The problem at this site on a bacterial ABM domain-containing protein was one of mixed chemistry. Its helices and loops placed acidic, basic and nonpolar side chains close together, so a binder had to cover the greasy parts without stranding a charge away from water.

The target sequence was: MVIEIATIYVKEEAEVEFVTDFAKGLEVLNRQPGCQGLRWGKRVEPELAYVLEVEWTNIEDHFNFRGTEDYVTFGGFFRQYLSQPPEVVHFEPDN

The starting binder, a nanobody (VHH), was: EVQLVESGGGLVQPGGSLRLSCAASGRTDRILAMAWFRQAPGQEREFVAGIILRDDKTLYADSVRGRFTNSRDNSKNTLYLQMNSLRAEDTAVYYCAATRDLITDTDDFRFGIDYWGQGTLVTVSS

A model of the two together, with the target as the first chain:
């Protein structure tokens, strides 16, 4: 089991549209093989960003998703609102 | 992981040609597409040409279509960019890029690059 942490940088003028459309895109992500759950929210610290946390059964499920048409559909909901590419890391929980 | 090493940059006259190479090594089994980007001084990196590795489908920016050709040698895990009819505005640092994302159009490359090379300088000047 791994946790994905994605930091998503959003154009200041597009935040409202991003929040609406990203929520729709997350329905695609939520049904993916190996997606055990997700949560997201606005980063508290400065620079407009959102953080997505996804629990994957294993890291290969996340990488398999990236090679699918569903991944293209997912990104199509919100990529136009981004100010820069997302930053993504994965960690294995110790607890 | 994946390492990308570019070569073939240099000084060339307008109307001339250059061939860039990008050698990929490491865990390349998950790479679904490769591309060339370029960056002129004071500009953002811009997409130049891409290739989808499964079927060798090529994608090009409008500014280079008909002049540049993307290709690869599967046996050497090497991506090539043949650049013909070079112009002064082609002067830039050229970067090789690779992604594990499914790519369907040129905009998909903007947000899905996992690996970058160090770059090779192309100067087009008389």
């Amino acid at each position: 089991m791994v946790i994905e942490i994605a930091t998503i940088y959003v154009k200041e003028e597009a935040e409202v549209e991003f929040v609406t459309d990203f929520a729709k895109g997350l329905e695609v992500l939520n049904r993916q093989p190996g997606c055990q759950g997700l949560r997201w929210g606005k980063r508290v610290e400065p620079e407009l960003a959102y953080v997505l946390e996804v629990e994957w059964t294993n890291i290969e499920d996340h990488f398999n998703f990236r090679g699918t048409e569903d991944y293209v559909t997912f990104g199509g909901f919100f990529r136009q609102y981004l100010s820069q590419p997302p930053e993504v890391v994965h960690f294995e929980p110790d607890n | 992981e994946v390492q990308l090493v570019e070569s073939g940059g240099g000084l060339v006259q307008p109307g001339g040609s250059l061939r860039l190479s990008c050698a990929a090594s490491g865990r390349t089994d998950r790479i679904l597409a490769m591309a060339w980007f370029r960056q002129a001084p004071g500009q953002e990196r811009e997409f130049v040409a891409g290739i989808i590795l499964r079927d060798d489908k090529t994608l090009y920016a409008d500014s280079v279509r008909g002049r540049f050709t993307n290709s690869r040698d599967n046996s050497k895990n090497t991506l090539y960019l043949q650049m013909n009819s070079l112009r002064a505005e082609d002067t830039a640092v050229y970067y090789c890029a690779a992604t594990r994302d499914l790519i369907t159009d040129t905009d998909d490359f903007r947000f899905g690059i996992d690996y970058w090379g160090q770059g090779t300088l192309v100067t087009v000047s008389s």

None of these binders was made or assayed, so every structure and outcome is a prediction. Numbering runs sequentially along each chain and follows no antibody scheme. A script chose the substitutions and applied them to the best design so far, which I call the template. The starting nanobody could not be placed reliably on the target.

Step 1 was Thr104Phe in the binder's CDR3, which likely lost on binding against the template. It exchanged a small polar side chain for a bulky ring, but neither version had a trustworthy pose, so no contact explained the loss.

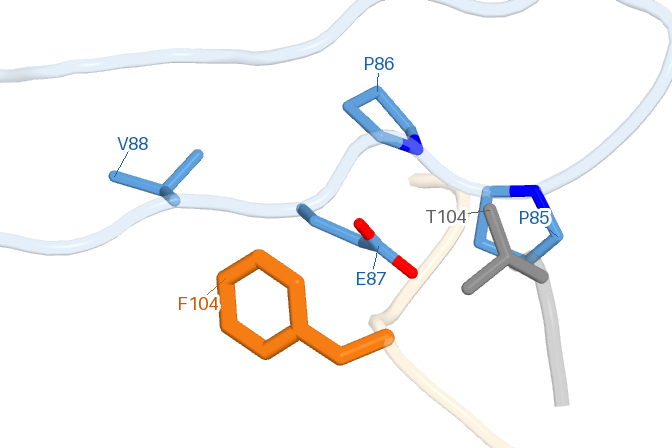
Thr104Phe is overlaid near target Pro85, Pro86, Glu87 and Val88, with the old side chain gray, the new one orange and target residues blue. These views use one predicted model apiece and draw its polar contacts as dashes; only those that persist from model to model count as bonds in the text.

With Phe111Gln in CDR3 at step 2, the binder appeared to underperform the template in predicted binding. An aromatic ring became a polar amide, and the binding mode remained too uncertain to say why that hurt.

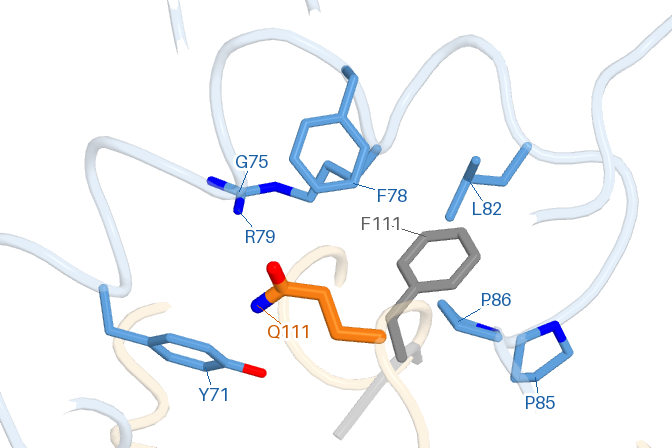
Phe111Gln is shown with target Tyr71, Phe78, Arg79, Leu82 and Pro85.

In step 3, the Thr99Ile variant's engagement with the target likely faded. Isoleucine kept the branched shape at the start of CDR3 but dropped the hydroxyl. There was again no dependable interface to read, and the starting sequence remained the template.

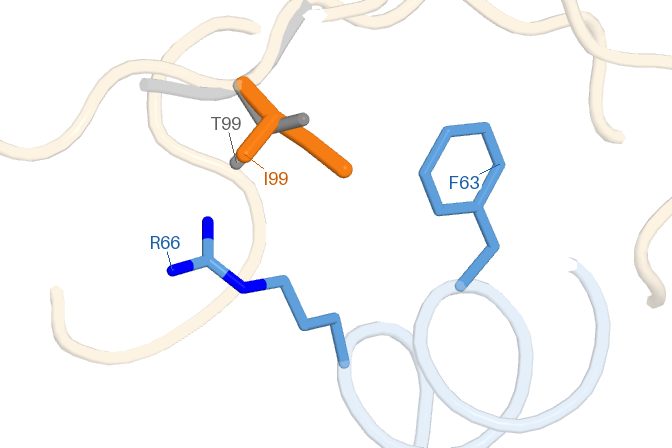
Thr99Ile is overlaid near target Phe63 and Arg66.

Asp108Met, at step 4, presumably made the binder far superior to the template at binding. A credible pose emerged, with this CDR3 methionine lying against target Val72 and Arg79. A flexible, uncharged chain can fit against both a valine and the hydrocarbon stem of an arginine, and it probably cost less to bury than a carboxylate. This variant became the template.

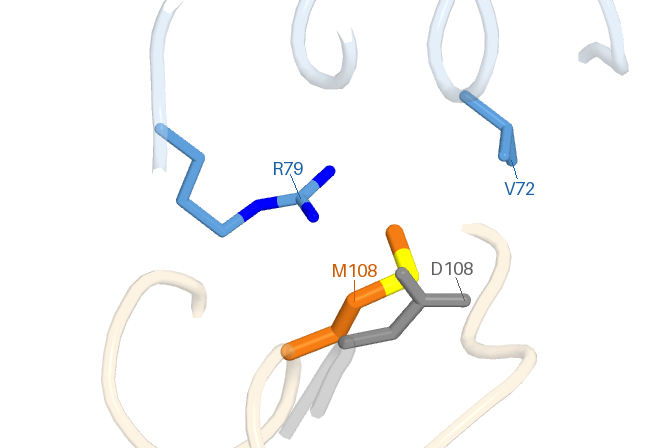
Asp108Met is shown with target Val72 and Arg79.

With Arg54Ile, Phe111His and Gly112Pro in step 5, the binder was expected to bind far less tightly. In the template, CDR2's Arg54 formed a salt bridge with target Glu69, Phe111 rested on target Arg79, Leu82 and Pro85, and Gly112 grazed target Arg66. The variant had no reliable pose. The missing charge, the more polar ring or a backbone stiffened by proline could each have contributed.

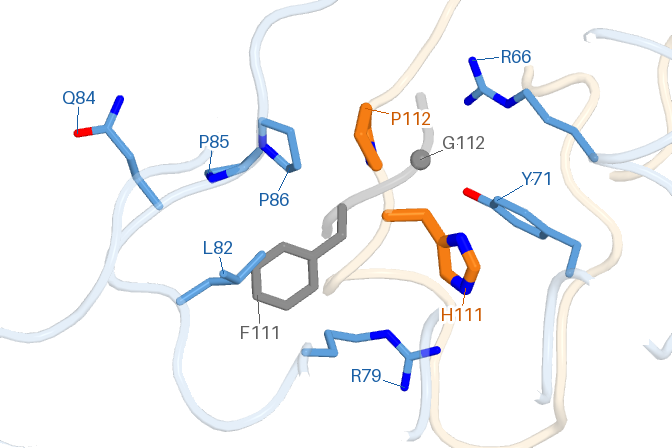
Phe111His and Gly112Pro are overlaid near target Arg66, Arg79, Leu82 and Pro85.

With Leu102Tyr in step 6, the predicted affinity fell. Both residues at this CDR3 position made a main-chain hydrogen bond to the backbone of target Arg66 and lay across target Gly67, Thr68, Glu69 and Val72. The tyrosine hydroxyl gained no partner, but the unchanged contacts offered no clear explanation.

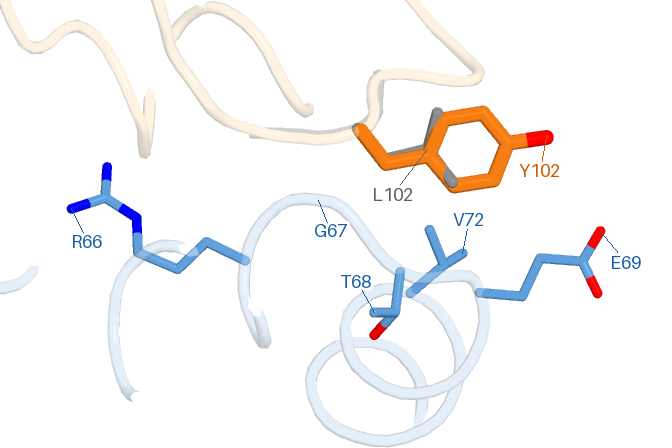
Leu102Tyr is shown with target Arg66 through Glu69 and Val72.

Step 7 combined Leu32Thr, Thr104Gln and Phe111Ile, which likely lost heavily on binding against the template. All three positions had provided packing: CDR1's Leu32 on target Gly67, Thr104 on target Val72, and Phe111 on the target patch around Leu82. The pose became uncertain, perhaps because several supports changed shape at once.

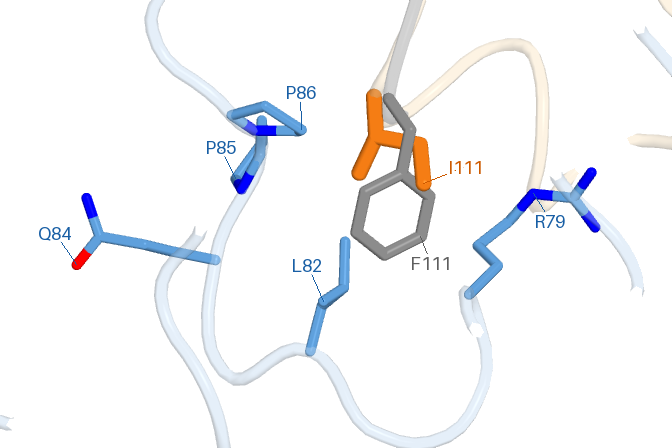
Phe111Ile is overlaid near target Arg79, Leu82 and Pro85.

With Thr104Val in place at step 8, the binder appeared to match the template in modelled binding. Valine has nearly the shape of threonine, with a methyl in place of the hydroxyl, and both touched target Val72. The hydroxyl therefore seemed dispensable. The template stayed unchanged.

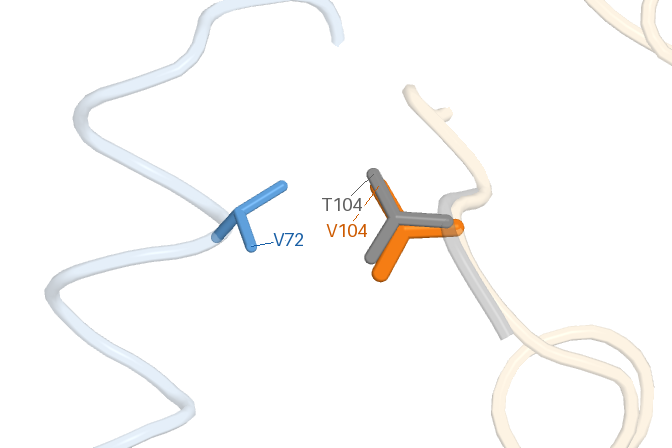
Thr104Val is shown with target Val72.

In step 9, the Arg30Lys and Phe111Trp variant's engagement with the target likely intensified. In CDR1, Lys30 kept the arginine's hydrogen bond to target Asn64 but gave up its salt bridge to target Glu60, while binder Arg100 picked up both interactions. Trp111 still met target Arg79 and Pro85, and touched Pro86 in place of Leu82. Either the broader ring or the rearranged polar contacts could have been responsible, and both substitutions were carried forward.

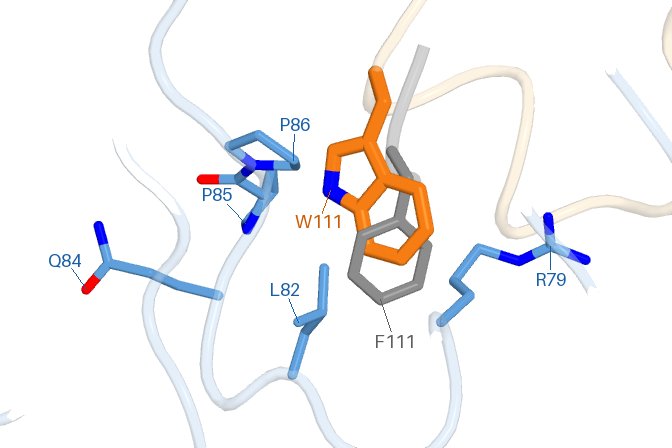
Phe111Trp is shown with target Arg79, Leu82, Pro85 and Pro86.

Leu53Phe, Leu102Tyr and Thr104Val, together in step 10, presumably made the binder superior to the template at binding. Position 53 in CDR2 had no lasting target contact before or after. Val104 stayed against target Val72, and binder Met108 regained a contact with that valine. Tyr102 kept the leucine's interactions and this time added a hydrogen bond to target Glu69.

That bond might explain the contrast with step 6, although the background and accompanying substitutions also differed. A substitution that lost alone could evidently belong to a favorable combination. All three entered the template.

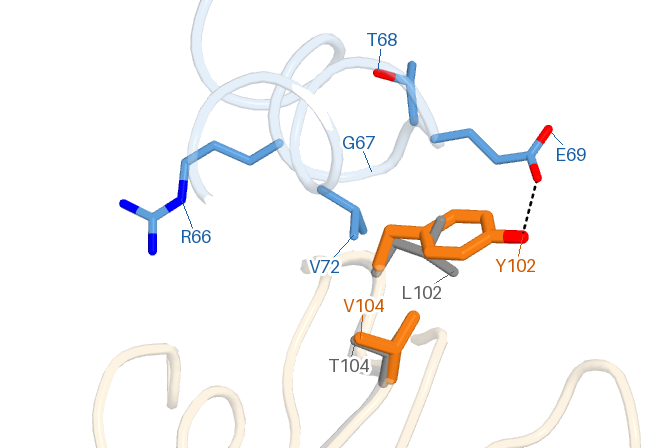
Leu102Tyr and Thr104Val are shown with target Arg66 through Glu69 and Val72.

With Thr106Ile in step 11, the binder was expected to bind more tightly. Neither side chain touched the target consistently, so contacts did not account for the gain, and an effect on the shape of CDR3 was only a guess. Ile106 was kept.

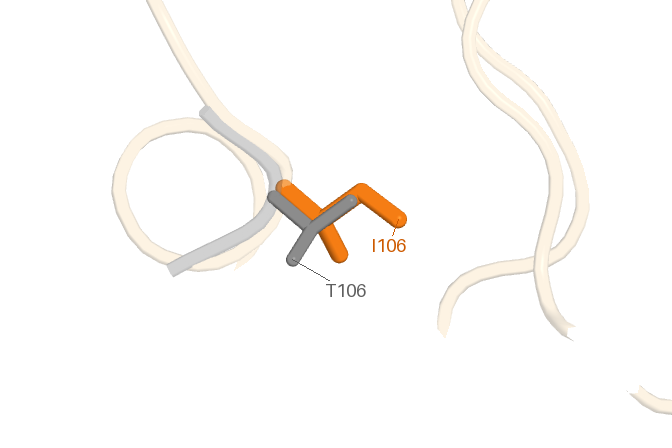
Thr106Ile is shown with no target residue near enough to draw.

With Leu32Ala, Phe53Gly and Met108Glu in step 12, the computed affinity fell sharply. The variant could no longer be positioned with confidence. Alanine shortened the side chain that had reached target Gly67, glycine may have loosened CDR2, and glutamate put a charge where methionine had nestled against target Tyr71 and Val72. These effects could not be separated.

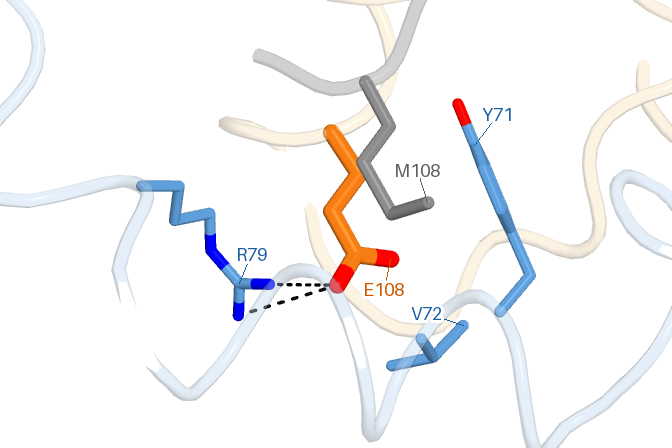
Met108Glu is shown with target Tyr71, Val72 and Arg79.

Step 13 paired Arg100Asp with Asp107Glu, which likely lost to the template on binding by a wide margin. Arg100 had held target Glu60 by a salt bridge and target Asn64 by a hydrogen bond, whereas Asp107 only brushed target Arg79. No convincing pose remained. Placing an acid opposite Glu60 was the more plausible culprit, though it was not tried alone.

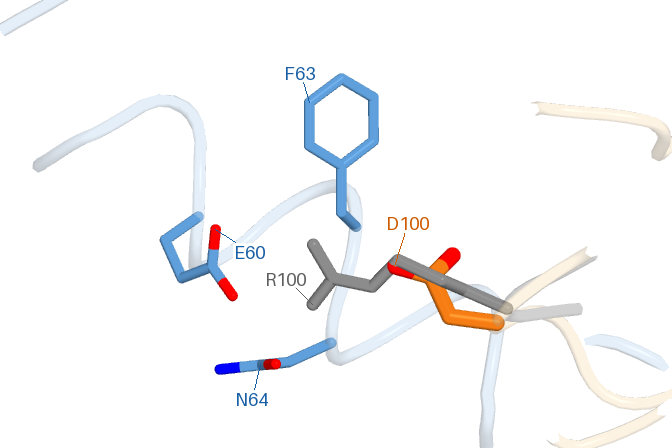
Arg100Asp is overlaid near target Glu60, Phe63 and Asn64.

With Asp105Lys and Gly112Arg in place at step 14, the binder appeared to fall far short of the template in predicted binding. Asp105 had formed a salt bridge with target Arg79, and Gly112 had just reached target Arg66. Each substitution thus brought a positive charge near a target arginine, and repulsion may have been why the pose became unreliable.

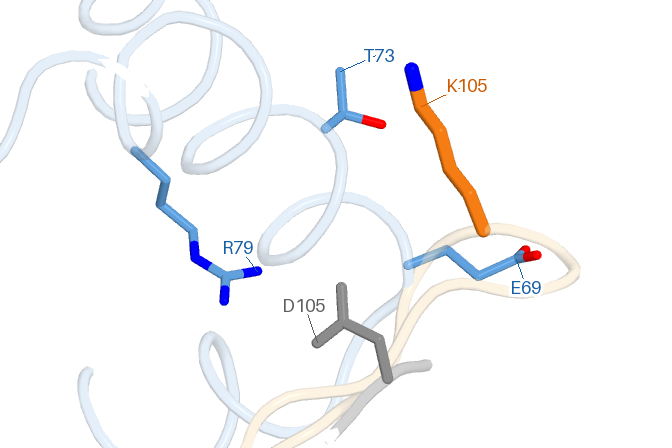
Asp105Lys is overlaid near target Glu69, Thr73 and Arg79.

In step 15, the Met108Asp variant's engagement with the target likely weakened. Methionine's packing against target Tyr71 and Val72 disappeared. Asp108 formed a salt bridge with target Arg79, but binder Asp105 lost its own bridge to that residue. The reversion apparently gave up nonpolar contact merely to exchange one ion pair for another, in agreement with the preference seen in step 4.

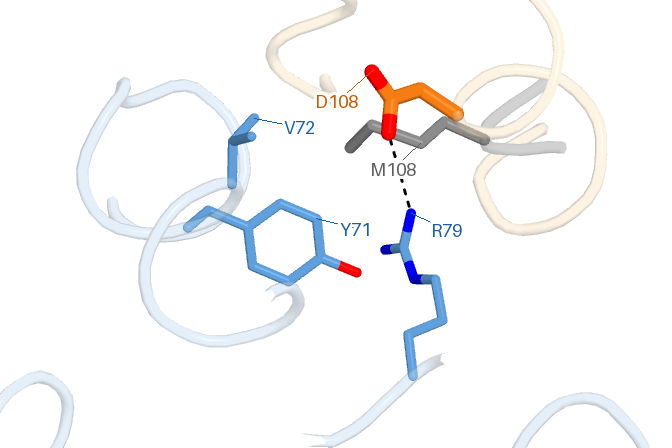
Met108Asp is shown with target Tyr71, Val72 and Arg79.

Tyr102Phe, at step 16, presumably made the binder far inferior to the template at binding. Phenylalanine preserved the backbone bond to target Arg66 and the same packing partners, but lacked the hydrogen bond to target Glu69. Since only the hydroxyl was removed, this was good evidence that the bond mattered in this background.

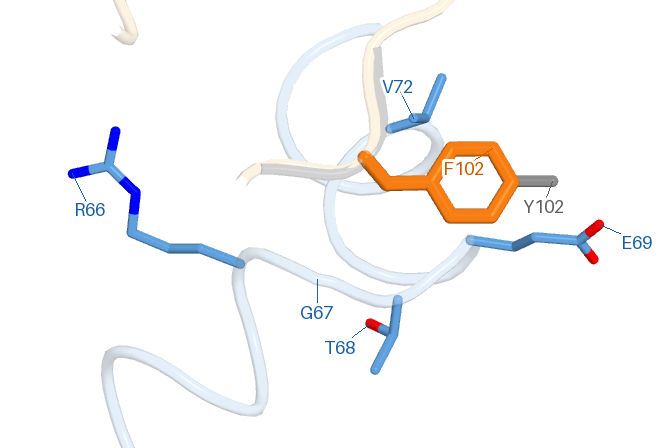
Tyr102Phe is shown with target Arg66 through Glu69 and Val72.

With Tyr102Leu and Met108Asp in step 17, the binder was expected to bind much less tightly. Leu102 could not hydrogen bond to target Glu69, and Asp108 left target Tyr71 and Val72, again replacing binder Asp105 as the partner of target Arg79. Binder Arg54 gained a salt bridge to Glu69 and binder Asp101 a hydrogen bond to Tyr71, but these apparently did not compensate.

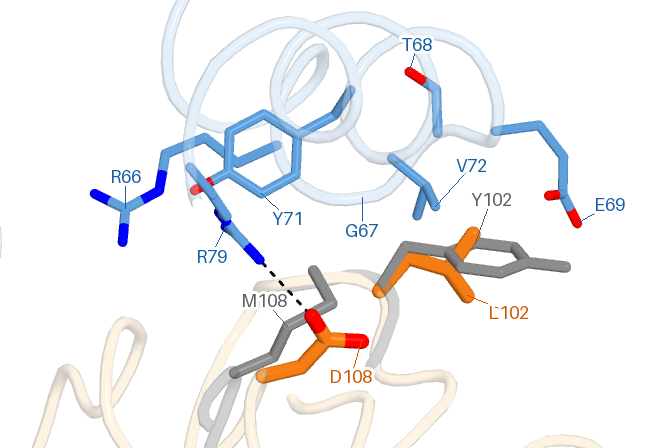
Tyr102Leu and Met108Asp are shown with target Glu69, Tyr71, Val72 and Arg79.

With Leu32Tyr, Asp101Asn and Tyr102Leu in step 18, the modelled affinity dropped steeply. Tyr32 touched target Gly67 as leucine had. Asn101 still lay against target Arg66 and Tyr71, but hydrogen bonds to both replaced the aspartate's salt bridge with Arg66. Position 102 again lost its bond to target Glu69. Those two losses may have outweighed the gains elsewhere, where binder Arg54 paired with Glu69 and binder Met108 reached target Arg79.

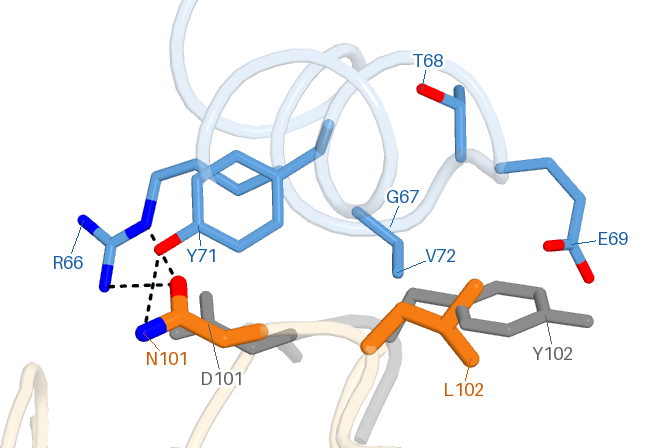
Tyr102Leu and Asp101Asn are shown with target Arg66, Glu69 and Tyr71.

Step 19 combined Asp101Glu and Tyr102His, which likely lost badly on binding against the template. Glu101 kept its packing and the salt bridge to target Arg66, and added a hydrogen bond to target Tyr71. His102 retained the tyrosine's contacts, including a bond to target Glu69. Binder Arg54 and Asp114 even gained salt bridges to Glu69 and Arg66, respectively. The contacts did not explain this loss, a reminder that extra interactions need not mean better predicted binding.

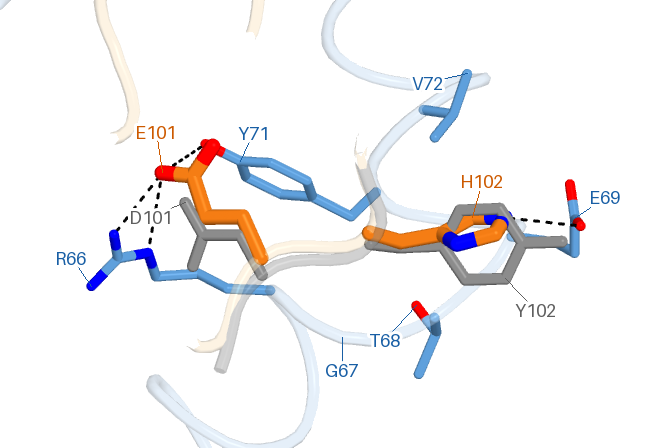
Tyr102His and Asp101Glu are shown with target Arg66, Glu69 and Tyr71.

The best design overall was the template from step 11, carrying Arg30Lys, Leu53Phe, Leu102Tyr, Thr104Val, Thr106Ile, Asp108Met and Phe111Trp. It was predicted to bind far better than the start, through a confidently modelled interface.

Its sequence was: EVQLVESGGGLVQPGGSLRLSCAASGRTDKILAMAWFRQAPGQEREFVAGIIFRDDKTLYADSVRGRFTNSRDNSKNTLYLQMNSLRAEDTAVYYCAATRDYIVDIDMFRWGIDYWGQGTLVTVSS

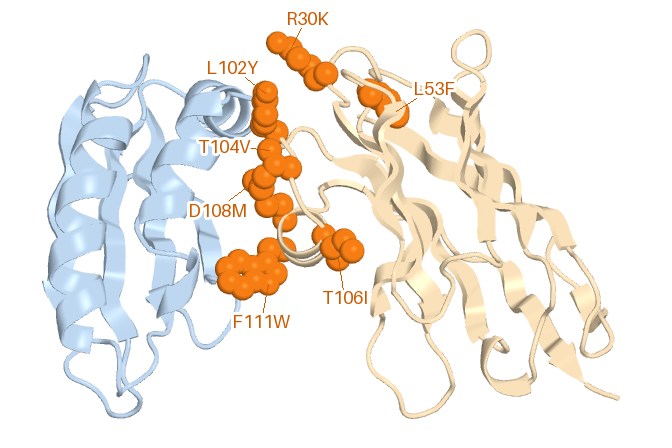
The whole final complex is shown with the target pale blue, the binder pale orange and side chains that differ from the start as orange spheres.

For this target, the predictions favored an interface carried by CDR3, with CDR1's Leu32 resting on target Gly67. On the nonpolar side, they favored an uncharged, flexible methionine at binder position 108 against target Tyr71 and Val72, and a small branched residue at 104, also against Val72. At 111 the best design had a large aromatic, tryptophan, over target Leu82, Gln84, Pro85 and Pro86. Isoleucine at 106 helped without a steady contact.

Around that packing, the favored design matched charges: binder Arg100 with target Glu60, binder Asp101 with target Arg66, and binder Asp105 with target Arg79. Position 102 did best as tyrosine in the backgrounds where it hydrogen bonded to target Glu69.

The clearest things to avoid were aspartate at 108 and removal of the Tyr102 hydroxyl, each tested alone. The predictions also disfavored charge reversals at 100 or 105, replacements for Asp101, smaller or more polar residues at 111, and proline or arginine at 112, although most of that evidence came from combined substitutions.